The target is a transcobalamin-like C-terminal domain-containing protein from an amphibian, and the sequence used here may be just one domain of it. The site combines several beta strands, the loops around them and the end of the chain.

Target sequence: MLENMPLILHWTAFLILVSYPGVFNEATPLISVEYTIVNNLMGENFKHSIQVLVPEGSVLLQVMKKAAEIRPKEFSFSTEETSLGPFVTAINNLSGSSNEKTYWQFFSEERPLEEGVGTYKTYNKEHILAIFSKF

The starting design is an 83-residue helical minibinder: DAEERVLDEIMLPFAQFFTRRLSEREFEREFRAFLRDYQKENGLDFSEEEIESMFERFLELYREAQRRRREESEEEEEEEEEE

A model of the two together, with the target as the first chain:
Amino acid sequence: MLENMPLILHWTAFLILVSYPGVFNEATPLISVEYTIVNNLMGENFKHSIQVLVPEGSVLLQVMKKAAEIRPKEFSFSTEETSLGPFVTAINNLSGSSNEKTYWQFFSEERPLEEGVGTYKTYNKEHILAIFSKF
Amino acid sequence: DAEERVLDEIMLPFAQFFTRRLSEREFEREFRAFLRDYQKENGLDFSEEEIESMFERFLELYREAQRRRREESEEEEEEEEEE
């Protein structure tokens, strides 16, 4: 009797998982985000842009992860877990420094972001800018 | 100097708050919350006087950053009015 209940539940759960391949691929609309990183403060200057596709509702961190997957040389990044969520410590092997009062500051459509990269929800055709900045 | 090393270590994770639009009360609240978590993770127990001393250092940085942002905003408004 207990085996029949698990079998029924397993069939239902299995069918749901098999029946929903689109849940992780096709049911979620994709949005396009332009993501640019800029350094004019320290070392060799650089500016790199990439268009990435992410599911609608993705946070900025997911955009950054996608960019790093596509172009790891330029868009690799590091984070540190904090009480405020993930904090970006480095992009393109350029690290912020408390001694130099430098950090990676994020903007959307030229507005400074006030949410962390783990919280800010992106939108379609958004232009995200990460600038190596002083504070 | 242990106090200065702590401030240098938490400064980067806290950097975004220097440029955000917060009241000084809101800024203090965020600083104290962050420092509390830092103390817990590192087995530290600062006195209230030590916390206030560290906060005064960060408050000075906050006020400087806010002045810079205010000055930049005024410059942008003047340029837009000329156009």
């Amino acid at each position: 009797m207990l085996e029949n209940m698990p079998l029924i539940l397993h069939w239902t759960a299995f069918l749901i998982l098999v029946s929903y391949p689109g849940v992780f691929n096709e049911a979620t609309p994709l949005i396009s985000v332009e993501y640019t990183i800029v350094n004019n403060l320290m070392g060799e200057n650089f500016k790199h842009s990439i268009q990435v596709l992410v599911p609608e509702g993705s946070v900025l961190l997911q955009v950054m992860k996608k960019a790093a997957e596509i172009r790891p040389k330029e868009f690799s990044f590091s984070t540190e877990e904090t009480s405020l969520g993930p904090f970006v410590t480095a992009i393109n092997n350029l690290s912020g420094s408390s001694n130099e009062k430098t950090y990676w500051q994020f903007f959307s459509e030229e507005r400074p972001l006030e949410e962390g990269v783990g919280t800010y929800k992106t939108y379609n055709k958004e232009h995200i800018l990460a600038i190596f900045s002083k504070f | 100097d242990a106090e200065e090393r702590v401030l240098d270590e938490i400064m980067l994770p806290f950097a975004q708050f220097f440029t955000r639009r917060l009241s000084e009360r809101e800024f203090e609240r965020e600083f104290r919350a962050f420092l509390r978590d830092y103390q817990k993770e590192n087995g530290l127990d600062f006195s209230e006087e030590e916390i206030e001393s560290m906060f005064e250092r960060f408050l000075e940085l906050y006020r400087e950053a806010q002045r810079r942002r205010r000055e930049e905003s005024e410059e942008e408004e003047e340029e837009e009015e000329e156009e």

Nothing here has been measured, and every structure and outcome is a computed prediction. Each step applies several swaps to the incumbent, the best design so far, and compares the result with it.

The first step changes binder methionine 11 to glycine, glutamine 16 to histidine, glutamate 30 to leucine and leucine 61 to threonine. The modelled interface deteriorates sharply, and the variant cannot be placed reliably. In the incumbent, Met11 rests against target Ser98, Lys101 and Phe135, and Leu61 against Lys101, while Gln16 and Glu30 only graze the site. Glycine removes a packing side chain and tends to loosen a helix, which may contribute. The starting design stays.

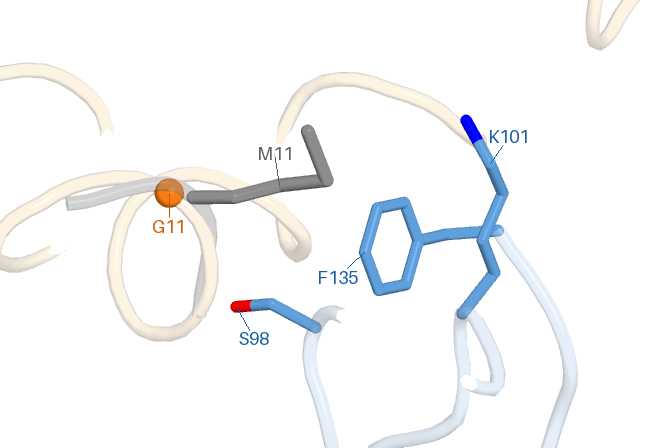
Binder methionine 11 to glycine near target Ser98, Lys101 and Phe135, with the old side chain gray, the new residue orange and the target blue. In every panel, a dashed line is a polar contact in that particular model; the text goes by what most predictions agree on, which may be fewer bonds.

The next step swaps leucine 12 to histidine, glutamine 16 to histidine, arginine 20 to serine and phenylalanine 34 to asparagine. It comes out far behind in the prediction, with no dependable docking position. Binder Leu12 normally sits among target Phe87, Phe135 and the loop from Gly96 to Ser98. Phe34, on the second helix, covers target Thr82 and Leu84, and Arg20 leans on Glu114. Polar replacements at 12 and 34 probably suit these partly hydrophobic surfaces poorly.

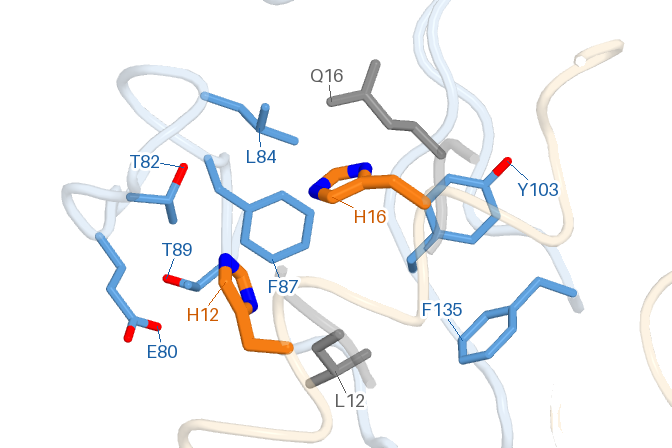
Leucine 12 and glutamine 16, each to histidine, overlaid on the earlier pose with target Phe87, Tyr103 and Phe135.

Changing aspartate 8 to glutamine, leucine 12 to valine and proline 13 to isoleucine makes the design much less likely to bind, by the model, and leaves its placement uncertain. The incumbent has a backbone hydrogen bond between Asp8 and target Ser98, and its Pro13 touches target Thr82. Valine may be too short to fill the space Leu12 occupies, but the three swaps cannot be separated.

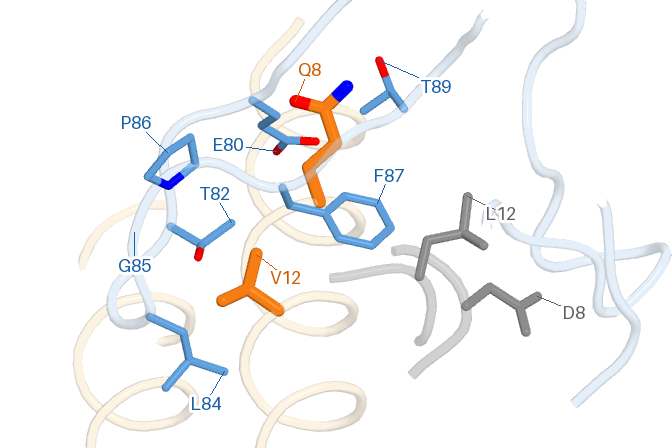
Leucine 12 to valine and aspartate 8 to glutamine, superimposed on the earlier pose near target Thr82, Leu84 and Phe87.

With proline 13 to glutamate, phenylalanine 34 to leucine and aspartate 37 to glutamate, the variant underperforms in silico, though less severely. The original residues all meet one target loop, at Thr82, Ser83 and Leu84. No trustworthy complex emerges, so the cause is unclear. One possibility is that a negative charge at 13 is unwelcome near target Glu80 and Phe87.

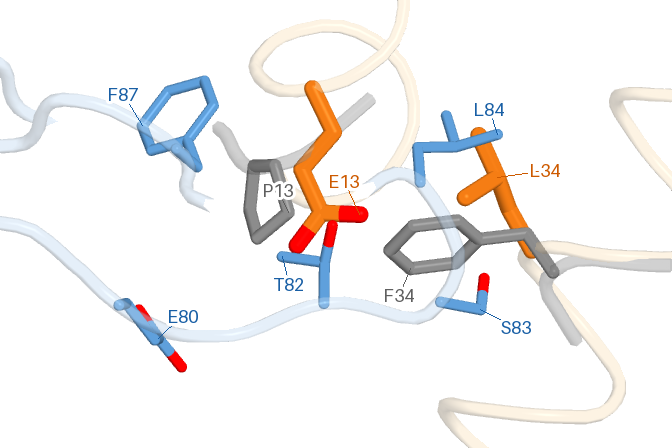
Proline 13 to glutamate and phenylalanine 34 to leucine, with target Glu80, Thr82, Leu84 and Phe87.

The following step takes phenylalanine 17 to valine, phenylalanine 18 to leucine and phenylalanine 34 to valine. It is predicted to be strongly deleterious, and the model settles on no clear arrangement. Binder Phe17 and Phe34 flank target Leu84, while Phe18 meets target Phe135. Shrinking all three together plausibly strips away too much hydrophobic surface.

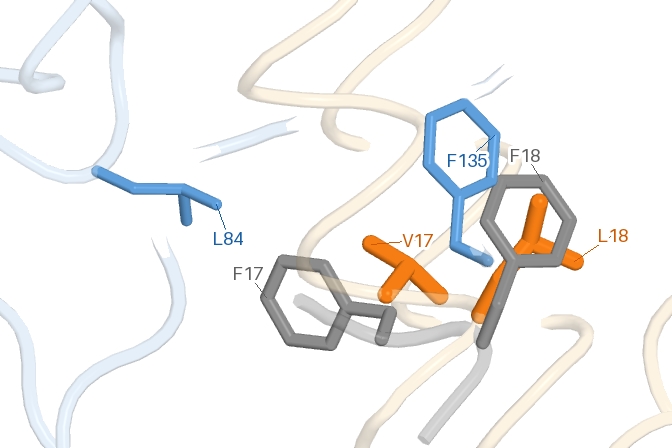
Phenylalanine 18 to leucine and phenylalanine 17 to valine, laid over the earlier pose beside target Leu84 and Phe135.

Proline 13 to leucine, glutamine 16 to threonine and aspartate 37 to leucine together fall far behind in the prediction, again without a credible docked structure. Pro13 and Asp37 had touched target Thr82 and Ser83, and Gln16 had brushed Leu84, Tyr103 and Glu114. These modest contacts do not explain so large a loss, and the starting design remains the incumbent.

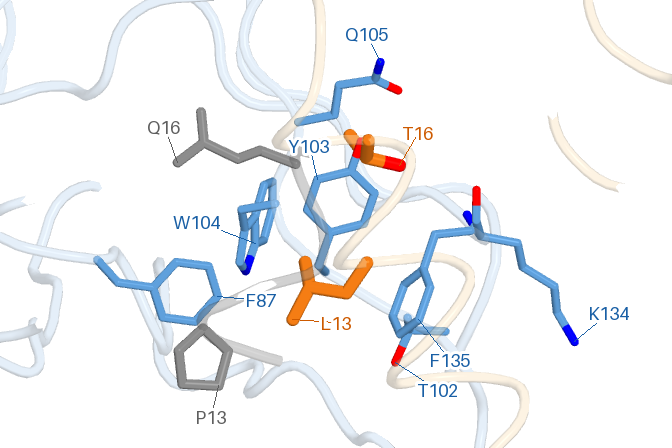
Proline 13 to leucine and glutamine 16 to threonine, overlaid on the earlier pose with target Phe87, Tyr103 and Trp104.

Next come glutamate 9 to tyrosine, leucine 12 to methionine and glutamate 30 to tyrosine. The modelled interface improves. Binder Tyr30 lies against target Leu84, which the glutamate only skimmed, Met12 keeps the neighbours of Leu12, and Tyr9 makes light contact with target Glu80 and Ser98. The binder also shifts: Asp8 forms a salt bridge with target Lys101, and Pro13 and Gln16 meet Phe87, while Met11 leaves Ser98, Pro13 leaves Thr82 and Phe18 leaves Phe135. An aromatic ring probably suits Leu84 better than a carboxylate does, though the credit belongs to the set. All three swaps are carried forward.

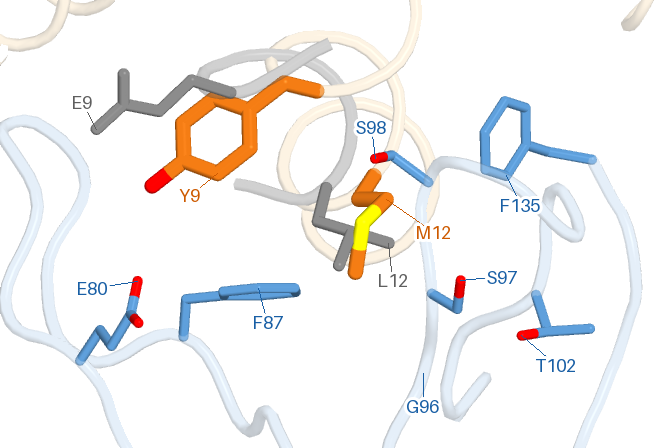
Leucine 12 to methionine and glutamate 9 to tyrosine, with target Glu80, Phe87, Ser98 and Phe135.

On this new incumbent, glutamine 16 to methionine, tyrosine 30 to serine and phenylalanine 34 to methionine underperform badly in silico and yield no reliable pose. Binder Gln16 now nestles among target Phe87, Val88, Tyr103 and Phe106, and hydrogen bonds to the backbone of Val88 and Trp104. Methionine has similar length but lacks the amide that satisfies those backbone groups. The other swaps remove aromatic cover from target Leu84, so either patch could account for the loss.

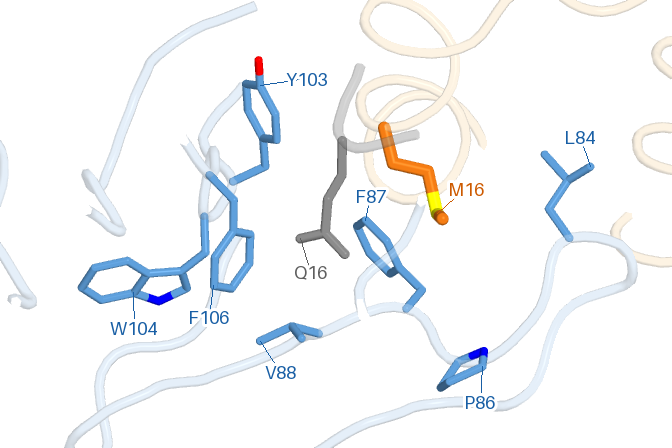
Glutamine 16 to methionine among target Phe87, Val88, Tyr103, Trp104 and Phe106.

Swapping methionine 12 to asparagine, alanine 15 to leucine and alanine 33 to tyrosine leaves the design far less likely to bind, by the model, with its position unresolved. Asparagine puts a short polar group where Met12 lay between target Phe87 and Phe135. Ala15 fits against target Tyr103 and Phe135, where leucine may be too bulky. Ala33 had only grazed target Ser83.

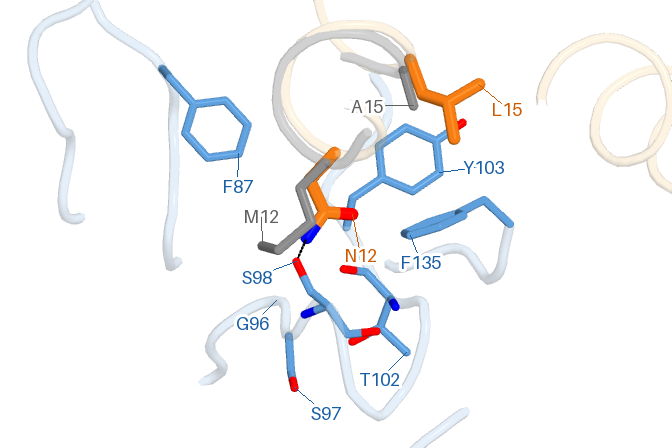
Methionine 12 to asparagine and alanine 15 to leucine, with target Phe87, Tyr103 and Phe135.

Another step combines tyrosine 9 to leucine, alanine 15 to threonine, glutamine 16 to aspartate and threonine 19 to proline. The modelled interface deteriorates greatly, and no convincing complex forms. Aspartate is shorter than Gln16 and its side chain cannot donate hydrogen bonds. Proline removes the hydroxyl and backbone NH of Thr19, a loop residue that touches target Pro112 and hydrogen bonds to the backbone of Leu113. Both changes plausibly undo polar anchoring, and threonine may also crowd the space at 15.

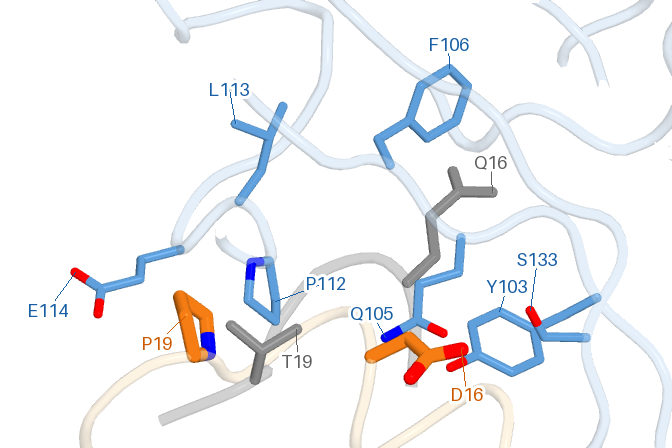
Glutamine 16 to aspartate and threonine 19 to proline, superimposed on the earlier pose near target Tyr103, Pro112 and Leu113.

Tyrosine 9 to glutamate and methionine 12 to leucine restore two starting residues, here joined by tyrosine 30 to leucine and asparagine 42 to histidine. The variant comes out far behind in the prediction and cannot be docked with confidence. Binder Asn42 has no lasting target contact, so the likelier cause is the removal of the earlier trio, including the ring on target Leu84. Glu9 could also repel target Glu80.

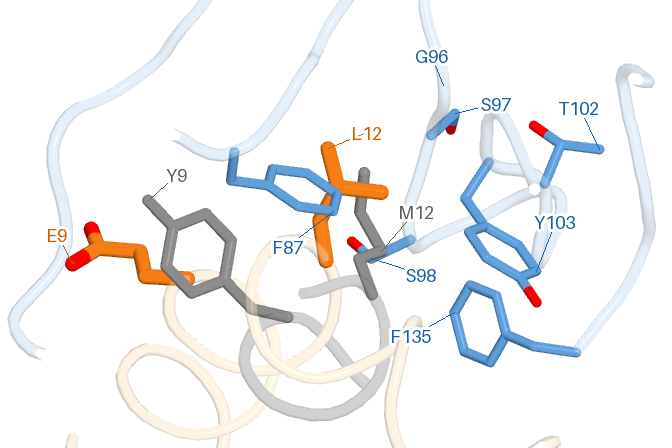
Methionine 12 to leucine and tyrosine 9 to glutamate, with target Phe87, Ser98 and Phe135.

Aspartate 8 to threonine, phenylalanine 17 to proline and aspartate 37 to glutamate are predicted to be highly deleterious, leaving the pose in doubt. Threonine cannot keep the salt bridge to target Lys101, and Asp37 had only a glancing contact with Ser83. Proline is the stronger suspect, since it removes a ring lying on target Leu84, Phe87 and Gly116 and may distort the end of the first helix.

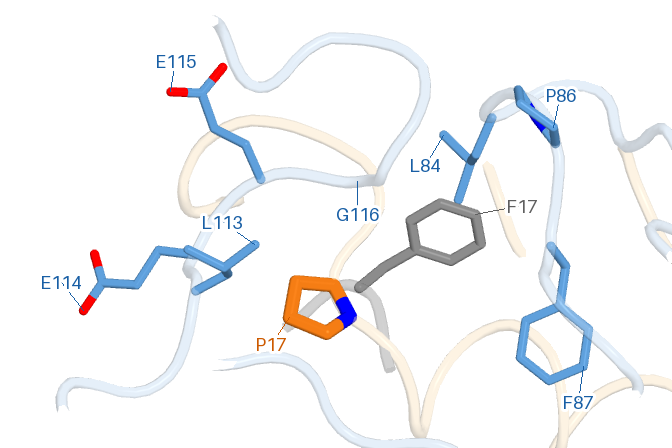
Phenylalanine 17 to proline near target Leu84, Pro86, Phe87 and Gly116.

The step with tyrosine 9 to lysine, phenylalanine 18 to tryptophan and arginine 20 to methionine underperforms by a wide margin in silico. Binder Met20 touches target Glu114 and Glu115, Arg21 gains a salt bridge with Glu114, and Lys9 merely brushes Ser98. However, Trp18 only skims target Tyr103 and Phe135, whereas Phe18 had rested on Leu84, and binder Phe34 loses Leu84 too. The new contacts at the acidic loop apparently cannot repay that lost packing.

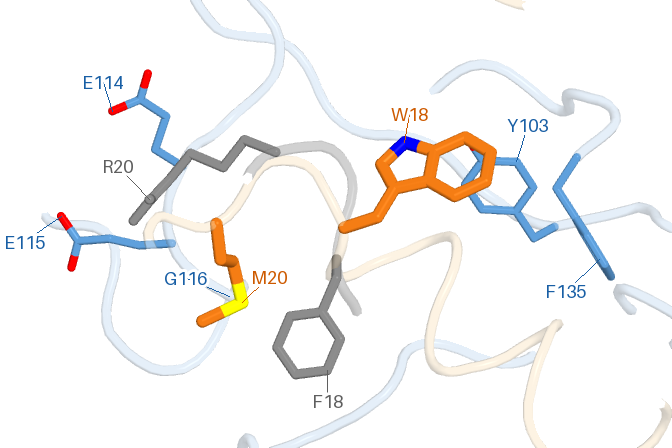
Arginine 20 to methionine and phenylalanine 18 to tryptophan, with the old binder laid onto the new pose near target Tyr103, Glu114, Glu115 and Phe135.

With methionine 11 to tyrosine, alanine 15 to leucine and arginine 69 to threonine, the modelled interface deteriorates markedly. Binder Tyr11 still meets target Phe135, and Leu15 still meets Tyr103 and Phe135, so the extra bulk gains no new partners. Meanwhile the third helix loses its hydrogen bond from Arg69 to target Tyr103, and the salt bridge between binder Asp8 and target Lys101 disappears. The larger residues may hold the first helix slightly off the surface.

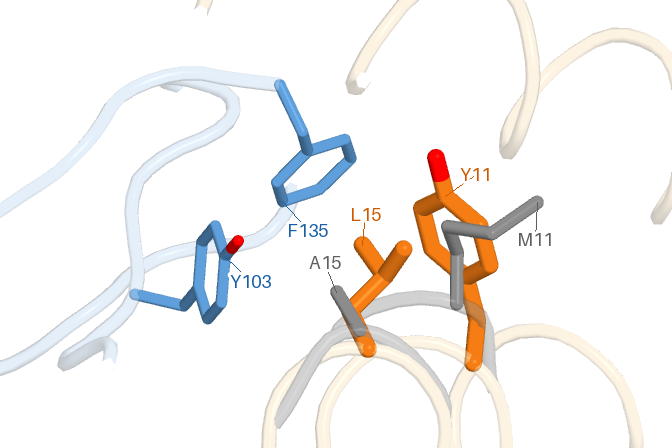
Alanine 15 to leucine and methionine 11 to tyrosine beside target Tyr103 and Phe135.

Methionine 11 to leucine, alanine 15 to serine, phenylalanine 34 to alanine and arginine 69 to alanine also finish far behind in the prediction. Binder Leu11 keeps target Phe135, but Ser15 retains only Tyr103. Ala34 no longer reaches target Thr82 or Leu84, Ala69 cannot bond to Tyr103, and Met12 slips off Gly96. Binder Phe14 picks up Leu84, seemingly too little to offset these losses. The incumbent is unchanged.

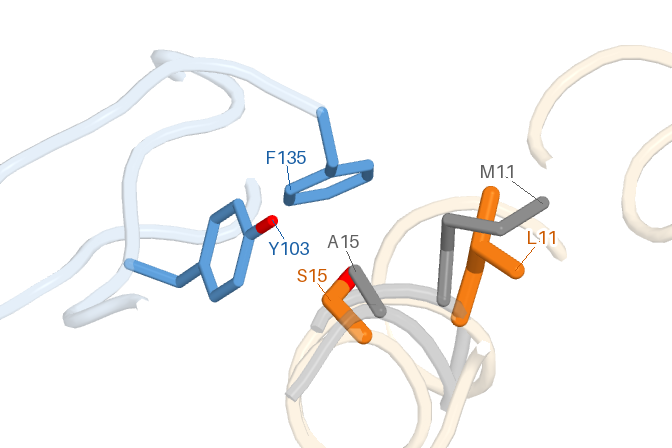
Alanine 15 to serine and methionine 11 to leucine beside target Tyr103 and Phe135.

Changing aspartate 8 to leucine, proline 13 to isoleucine and alanine 33 to isoleucine outperforms the incumbent in silico. Binder Leu8 gives up the salt bridge but lies along target Ser98 and Lys101, Ile13 keeps Phe87, and Ile33 joins the cluster around Leu84. Tyr9 now hydrogen bonds to target Glu80, Asp37 bonds to the backbone of Ser83, and Met12 trades Gly96 for Tyr103. Added hydrophobic cover and a first helix freed of proline are plausible reasons. Ile13 also appeared in a losing step, so its value may depend on its neighbours. All three swaps are kept.

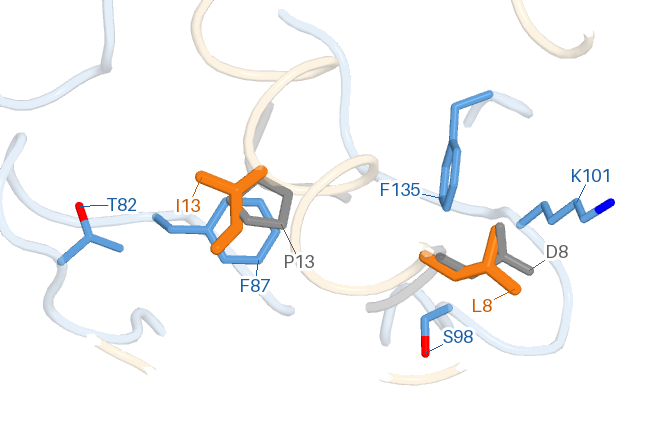
Aspartate 8 to leucine and proline 13 to isoleucine, with target Phe87, Ser98 and Lys101.

The next set is phenylalanine 17 to leucine, phenylalanine 34 to leucine, glutamate 41 to lysine and aspartate 45 to serine, and it is predicted to be beneficial. Binder Glu41 had placed a negative charge close to target Glu80, and Lys41 turns that repulsion into a salt bridge. Leu34 preserves the contacts with target Thr82 and Leu84, so the earlier loss with this swap may have come from its companions. Leu17 touches the site only lightly, and position 45 stays clear of it. The charge reversal is the most natural explanation, although no variant isolates it. All four swaps are retained.

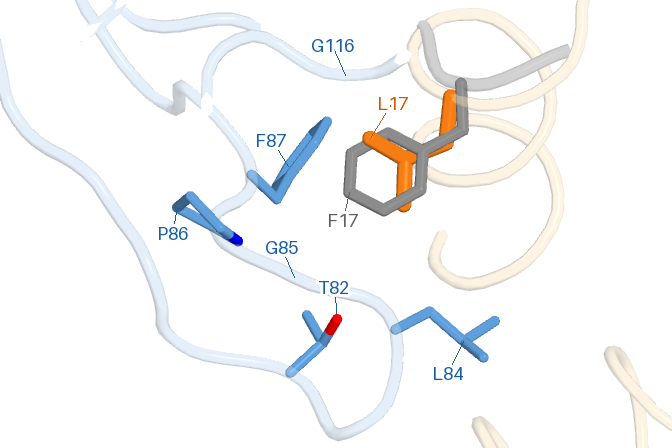
Phenylalanine 17 to leucine near target Thr82, Leu84, Pro86, Phe87 and Gly116.

This design is the best overall, with a confidently modelled interface, and it comes out far ahead of the start in the prediction. Its sequence is: DAEERVLLYIMMIFAQLFTRRLSEREFERYFRILLRDYQKKNGLSFSEEEIESMFERFLELYREAQRRRREESEEEEEEEEEE

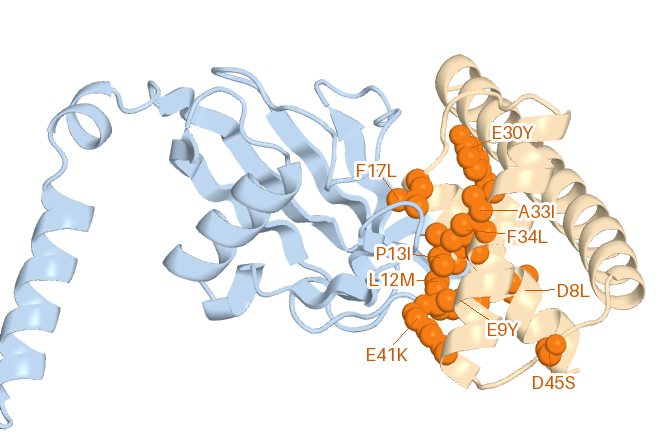
The final complex, with the target pale blue, the binder pale orange and side chains that differ from the start as orange spheres.

The predictions favor a binder that covers two hydrophobic areas of this target. Target Phe87, Tyr103 and Phe135 take the first helix, with methionines at binder positions 11 and 12, isoleucine at 13 and a small alanine at 15. Target Leu84 takes a cluster of aromatic and aliphatic side chains, supplied by binder Phe18, Tyr30, Ile33 and Leu34.

Polar contacts complete the modelled fit. Binder Gln16 bonds to the backbone of target Val88 and Trp104, Thr19 to that of Leu113, Asp37 to Ser83 and Arg69 to Tyr103. Target Glu80 suits a hydrogen bond donor at 9 and a positive charge at 41. Although the swaps were only tested in groups, the predictions argue against polar residues at 12, added bulk at 15, replacing Gln16 or Arg69, proline at 17 or 19, stripping cover from target Leu84, and acidic side chains facing target Glu80.